Q: What surface does this binder cover?

A: A largely hydrophobic stretch of strands and neighbouring helices on a GAF domain-containing protein from Streptomyces. The 67-residue minibinder threads its first strand between target strands, with a helix and another strand alongside. All structures and changes in binding discussed here are computed estimates, not measurements.

Q: The target sequence is MPEPVDAVEMQTALARLRRTSGLPVAFGGLLSDARHARIAELNGAQTSALRGLVISAGSGLGGKAIALARPCAVTDYAASRHISHEYDPAVAAEGLRSVVAVPVVVRRTVRGCCTGRCAHR

The starting binder, our first template, is NRFFLPFFFSADDMSAEELKKLLKELIKDAAEIAAAMEGEEEEEIVEVEVDVDGETYTIPVRKPKNN

Here is the predicted structure of the unmutated complex.
Amino acid sequence: MPEPVDAVEMQTALARLRRTSGLPVAFGGLLSDARHARIAELNGAQTSALRGLVISAGSGLGGKAIALARPCAVTDYAASRHISHEYDPAVAAEGLRSVVAVPVVVRRTVRGCCTGRCAHR
Amino acid sequence: NRFFLPFFFSADDMSAEELKKLLKELIKDAAEIAAAMEGEEEEEIVEVEVDVDGETYTIPVRKPKNN
Repeated sequence: MPEPVDAVEMQTALARLRRTSGLPVAFGGLLSDARHARIAELNGAQTSALRGLVISAGSGLGGKAIALARPCAVTDYAASRHISHEYDPAVAAEGLRSVVAVPVVVRRTVRGCCTGRCAHR
Repeated sequence: NRFFLPFFFSADDMSAEELKKLLKELIKDAAEIAAAMEGEEEEEIVEVEVDVDGETYTIPVRKPKNN
């Protein structure tokens, strides 16, 4: 039961980040386990080629960011020699050139809002 | 219980310098969003290491509460 709103929160965060940054396209996904993230939300994308793509740690720009736990960027994705290129077909279909990956950590605190059901009061 | 939510943003035709400025703003905004979800935050200038085209840079941003 605990994780159902992560997608909505991510969608809201992605839209906000896109708006404040002025970026034309933003997309993202949640980690499905320690080494994989699935792209589930697209904002401003021209196609759905990135939707459902599974990013493995160490693979591509996003996988590098996951493996290093560090923000990563490339000025030209297709030409970069600092990432692997397993995801080039999807990246090319979206027309991405400069790309940024920013790992975001959100800690979910299960705080005792109160014992049981903090009945409204 | 941490979640890693990798965000990928496309920035057409940006230089490494422009990408560093963009990362600074994105990291700040993402930290504010995460802190709001967690319910508290201490603001402090900290340095974050980022990778642009394989080069590591240190960017001053708000403290992320990692470590």

Each variant alters the template, the best design so far. What about F9L? Binder Phe9 lies against target Leu14, Leu17, Leu23 and Ala26.

A: By the model, binding is about as likely as before. Leucine loses target Leu14 but adds packing against Val100, so a smaller hydrophobic group seems adequate.

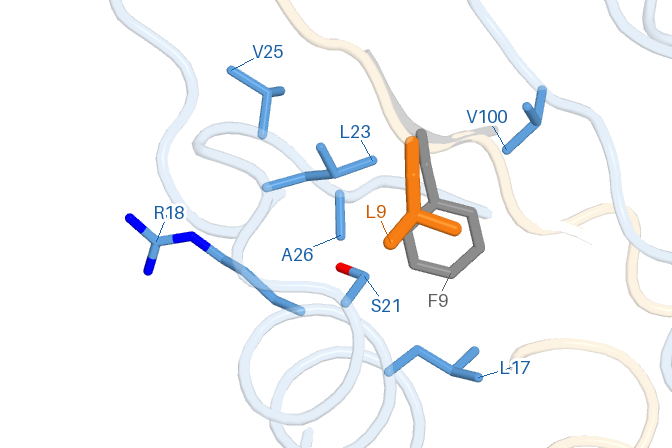
F9L near target Leu17, Leu23, Ala26 and Val100, with the old side chain gray, the new one orange and target residues blue. Dashes in these pictures mark polar contacts in a single prediction; a bond that most other predictions lack is treated as absent in the text.

Q: And N1D/V52F? Binder Asn1 only grazes target Arg107 and Arg108, and binder Val52 grazes target Ala73.

A: This variant is less likely to bind, by the model. Asp1 stays peripheral, while Phe52 meets target Ala73 and Thr75, and binder Leu19 loses Ala73. The ring may crowd its neighbour, but neither swap is isolated.

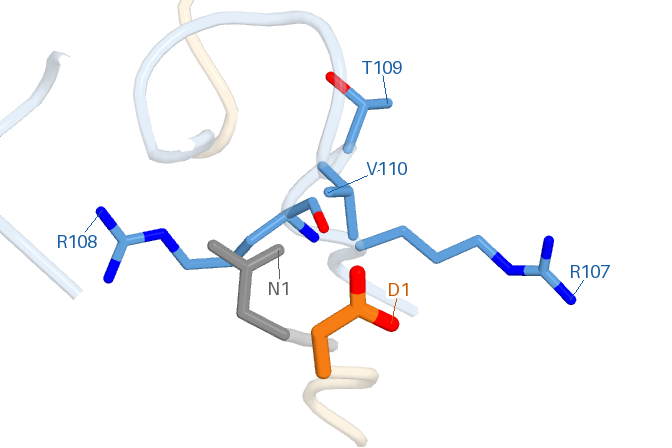
N1D beside target Arg107, Arg108 and Val110.

Q: Binder Asp51 forms a salt bridge with target Lys64 and backbone hydrogen bonds with Pro71 and Ala73. What does D51E do?

A: The predicted chance of binding holds steady. Glutamate keeps those bonds, suggesting room for a longer acid.

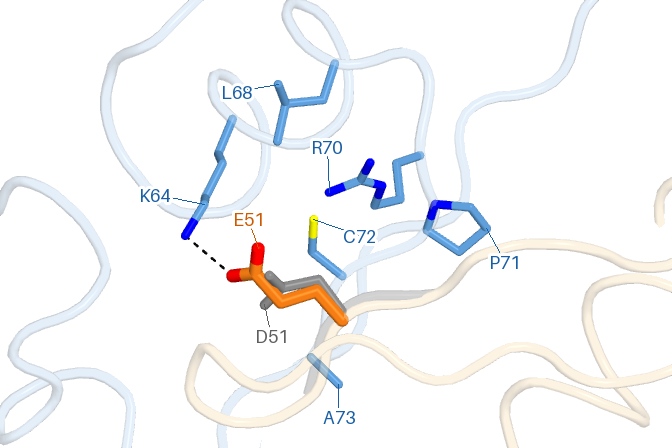
D51E with target Lys64, Pro71, Cys72 and Ala73.

Q: What about N1Q, at that loosely held position near target Arg107 and Arg108?

A: It is no more or less likely to bind, by the model. Glutamine also just skims the surface, so little is apparently at stake.

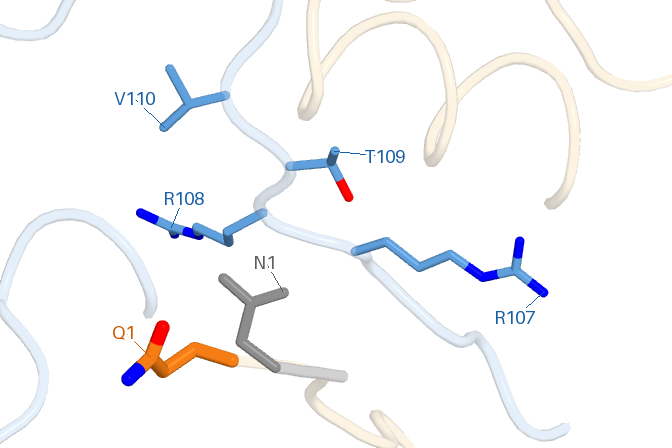
N1Q near target Arg107 and Arg108.

Q: How does R2K/L5K fare? Binder Arg2 rests on target Val105, and binder Leu5 on target Leu30.

A: The model makes binding less likely. Both contacts disappear, though Lys5 keeps its backbone bond to target Val104. A charge probably suits those hydrophobic surroundings poorly, but either swap could contribute.

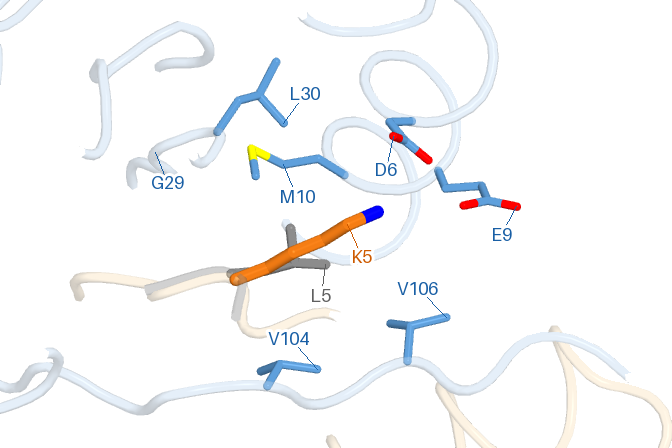
L5K among target Met10, Leu30, Val104 and Val106.

Q: Take V50S/D51N. Binder Val50 covers target Pro71, and Asp51 pairs with target Lys64.

A: This one is far less likely to bind, by the model. Serine hardly reaches Pro71, and neutral asparagine loses the salt bridge. The backbone bonds survive, suggesting that this strand needs side-chain support too, from one position or both.

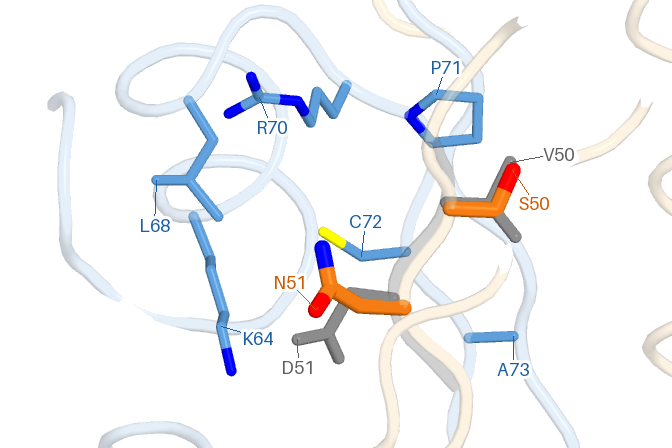
V50S and D51N facing target Lys64 and Pro71.

Q: And R2I/M37L? Binder Arg2 touches target Val105, while binder Met37 touches target Glu9 and Val106.

A: The modelled likelihood of binding hardly moves. Ile2 trades Val105 for target Pro4 and a backbone bond to Val106, and Leu37 keeps methionine's partners. Arginine's contact looks replaceable.

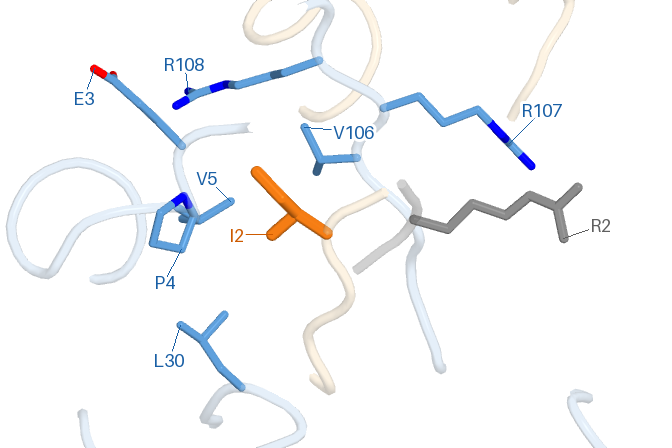
R2I near target Pro4 and Val106.

Q: Ile33, on the binder's helix, nestles against target Ala13, Arg16 and Leu17. What happens with I33S?

A: Binding becomes less likely, by the model. Serine only brushes Arg16, and is probably too small and polar to cover this patch of target helix.

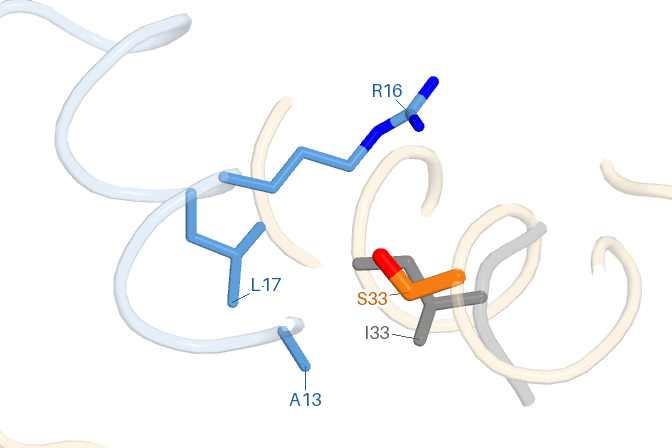
I33S opposite target Ala13, Arg16 and Leu17.

Q: What about M14L? Met14, in a binder loop, touches target Ser98 and hydrogen-bonds to it through the backbone.

A: The variant is more likely to bind, by the model, and becomes the template. Leucine makes the same contacts, so they don't explain the gain. Elsewhere, binder Ala30 reaches target Leu17 and binder Ser10 bonds to Ser98, while other contacts lapse. The less flexible side chain may help settle the loop.

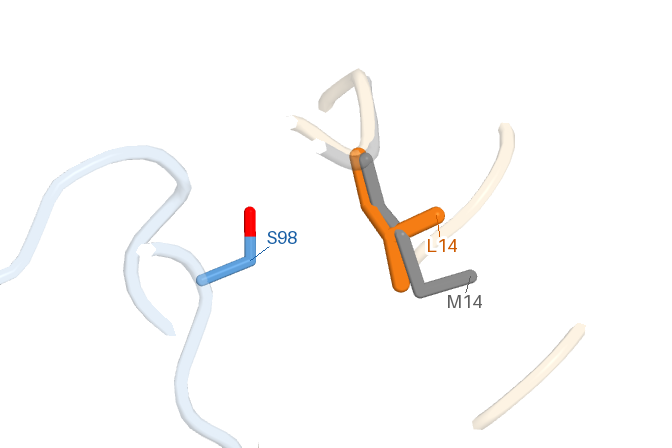
M14L beside target Ser98.

Q: How about F9Y/V50S? Binder Phe9 now sits against target Leu17, Leu23 and Ala26, and binder Val50 against target Pro71.

A: By the model, binding is far less likely. The pose shifts: Tyr9 moves to target Pro24, Val25 and Leu96 and bonds to Glu94's backbone, while binder Phe7 loses target Met10, Ala13 and Leu14. The hydroxyl may be unwelcome in the original hydrophobic pocket. But Ser50 again nearly loses Pro71, and both variants carrying it fall steeply, so tyrosine cannot be singled out.

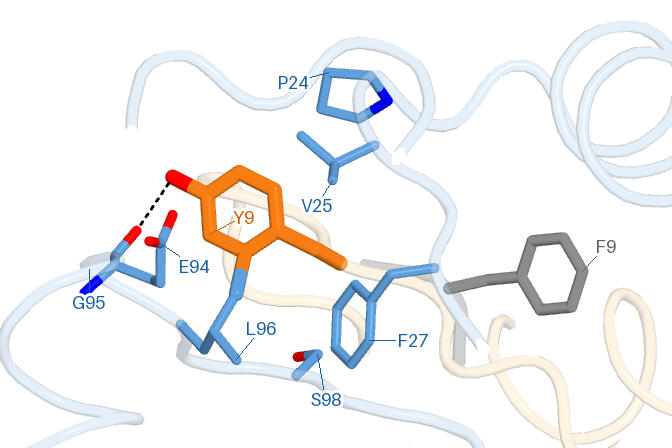
F9Y near target Pro24, Val25, Glu94 and Leu96, with the old binder laid onto the new pose.

Q: Binder Phe3 contacts target Pro4 and Arg108. What does F3W bring?

A: An essentially unchanged chance of binding, by the model. Tryptophan turns to target Asp6, Leu30 and Val106, keeping the backbone bond to Val106. It seems to exchange one patch for another.

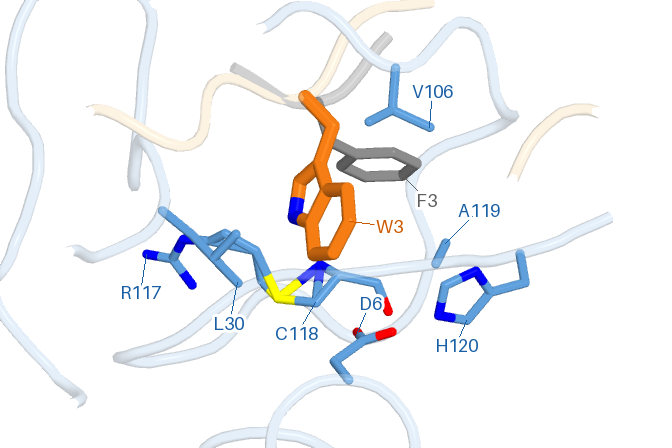
F3W with target Asp6, Leu30 and Val106.

Q: And T56S, where binder Thr56 scarcely meets target Arg70?

A: Binding is predicted to be about equally likely. Serine is just as marginal, so the lost methyl group presumably contributed little.

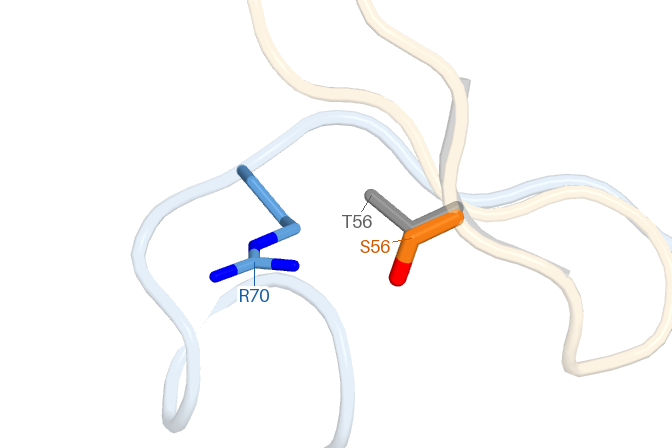
T56S near target Arg70.

Q: Binder Leu22 leans on target Leu23. What about L22Y?

A: The model rates it about as likely to bind as the template. Tyrosine keeps that contact, which either side chain can apparently supply.

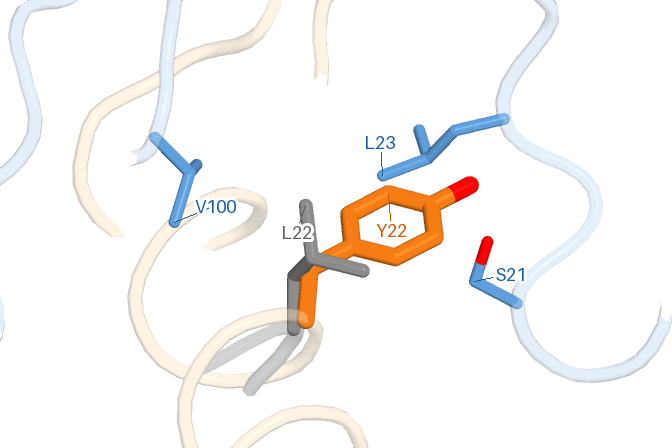
L22Y beside target Ser21, Leu23 and Val100.

Q: Consider P6L/D12P. Binder Pro6 touches target Ala37, and binder Asp12 lies loosely by target Arg97 and Ser98.

A: This variant is more likely to bind, by the model, and replaces the template, keeping M14L. Leu6 adds packing with target Gly62, Ile66 and Pro103, plus a backbone hydrogen bond to Gly29. Proline lacks the amide hydrogen used in strand pairing, so leucine plausibly completes the pairing while filling a pocket. Pro12 makes little contact but may stiffen its loop, and the two swaps' shares are unknown.

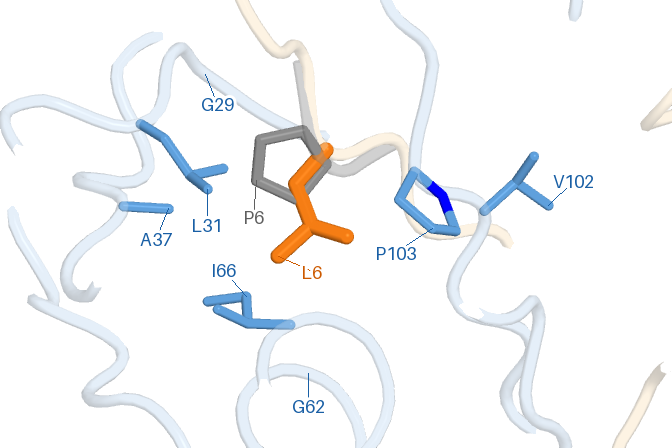
P6L among target Gly29, Ala37, Gly62, Ile66 and Pro103.

Q: What of E38A? Binder Glu38 touches target Val106 and Arg107 and bonds to the latter's backbone.

A: The predicted odds of binding stay level. Alanine retains only the packing against Arg107, so that hydrogen bond appears dispensable.

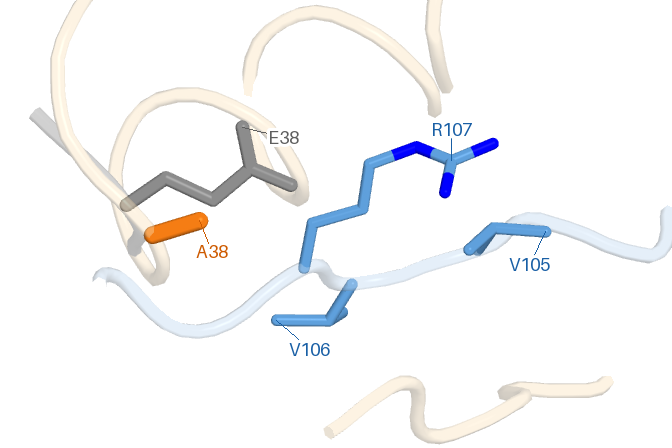
E38A near target Val106 and Arg107.

Q: And F4H/N67Q? Binder Phe4 lies against target Leu31 and Val105, and binder Asn67 bonds to Val105's backbone.

A: By the model, the pair makes binding less likely. His4 keeps the same partners, but Gln67 loses the bond. That loss, or a more polar ring against hydrophobic residues, could be responsible.

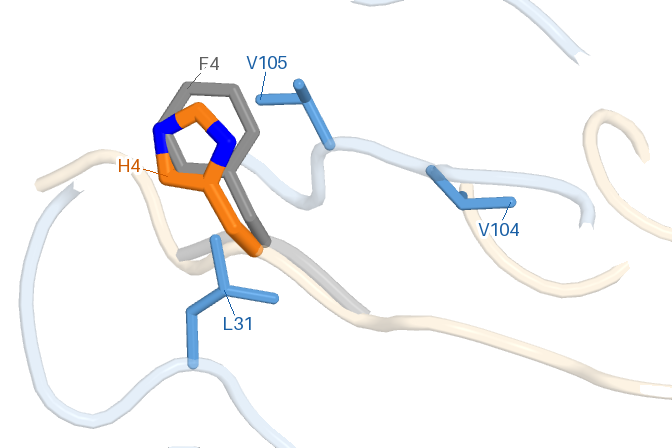
F4H with target Leu31 and Val105.

Q: Binder Leu14 sits against target Ser98. How does L14F compare?

A: It is about as likely to bind, by the model. Phenylalanine keeps the backbone bond to Ser98 but shifts its packing to target Leu23. The loop seems to accommodate either, and leucine stays.

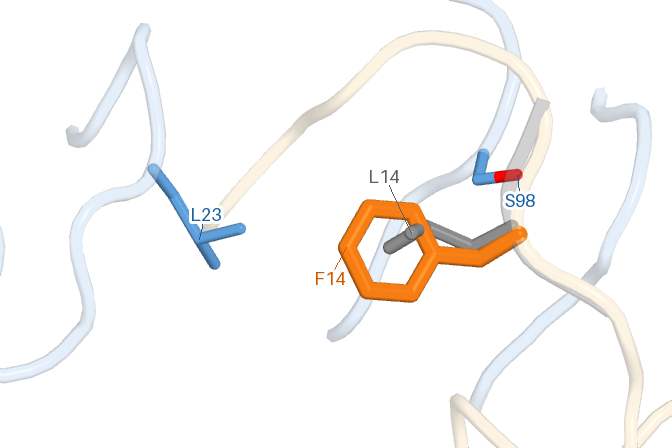
L14F near target Leu23 and Ser98.

Q: What about S10H? Binder Ser10 touches target Leu96 and bonds to the backbones of Val25 and Ser98.

A: The likelihood of binding is much the same, by the model. Histidine gives up the Ser98 bond but adds packing with target Pro24, Val25 and Arg97, perhaps an even trade.

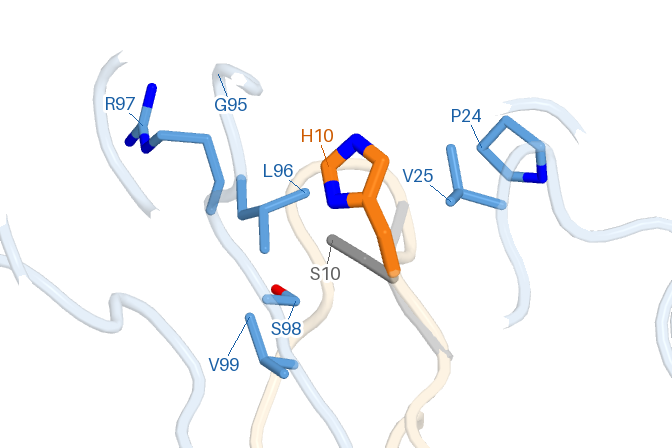
S10H among target Pro24, Val25, Leu96 and Arg97.

Q: And F4H/L5P? Binder Phe4 contacts target Leu31 and Val105, and binder Leu5 contacts target Val5, Leu30 and Val106.

A: The result is less likely to bind, by the model. His4 again keeps its partners, while Pro5 exchanges leucine's for target Met10 and Val104. A backbone bond to Val104 persists, but proline may strain the strand and, like lysine, it loses Leu30. Histidine features in two setbacks without being isolated in either.

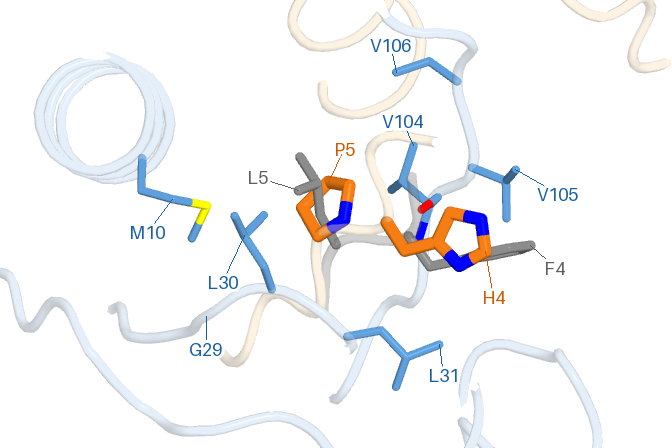
F4H and L5P near target Met10, Leu30, Leu31, Val104 and Val105.

Q: Which design comes out best overall?

A: The one carrying P6L/D12P/M14L. By the model it is far more likely to bind than the starting design, and its interface is predicted with confidence.

Its sequence is NRFFLLFFFSAPDLSAEELKKLLKELIKDAAEIAAAMEGEEEEEIVEVEVDVDGETYTIPVRKPKNN

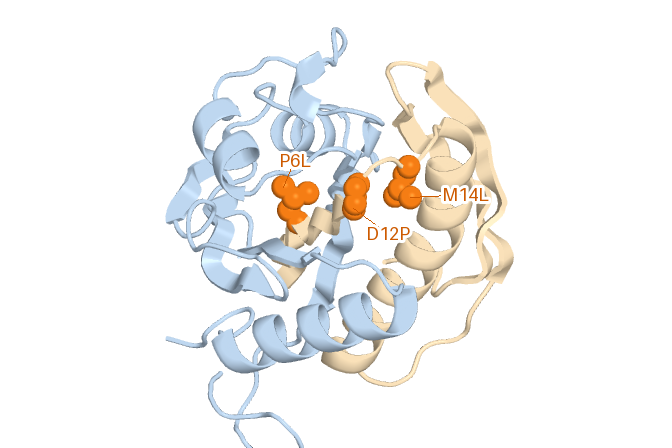
The final complex, target pale blue and binder pale orange, with side chains that differ from the start as orange spheres.

Q: So what does this target want from a binder?

A: The predictions favor a hydrophobic strand, binder positions 3 to 9, paired by backbone bonds with target strands on both sides. They favor phenylalanine at 4, leucine at 5 and 6, and phenylalanine or leucine at 9. Binder Phe7 and Phe8 are extensively engaged, though never varied. The following loop does well with Pro12 and leucine or phenylalanine at 14.

Beyond that strand, they favor binder Ile33 against the target helix, Val50 over target Pro71, and an acid at 51 for target Lys64. Binder positions 22, 38 and 56 tolerate the swaps tried.

The clearest thing to avoid is serine at 33. Serine at 50, loss of the acid at 51, histidine at 4, lysine or proline at 5, proline at 6, tyrosine at 9 and phenylalanine at 52 also look unfavorable, though the evidence for each comes from paired swaps.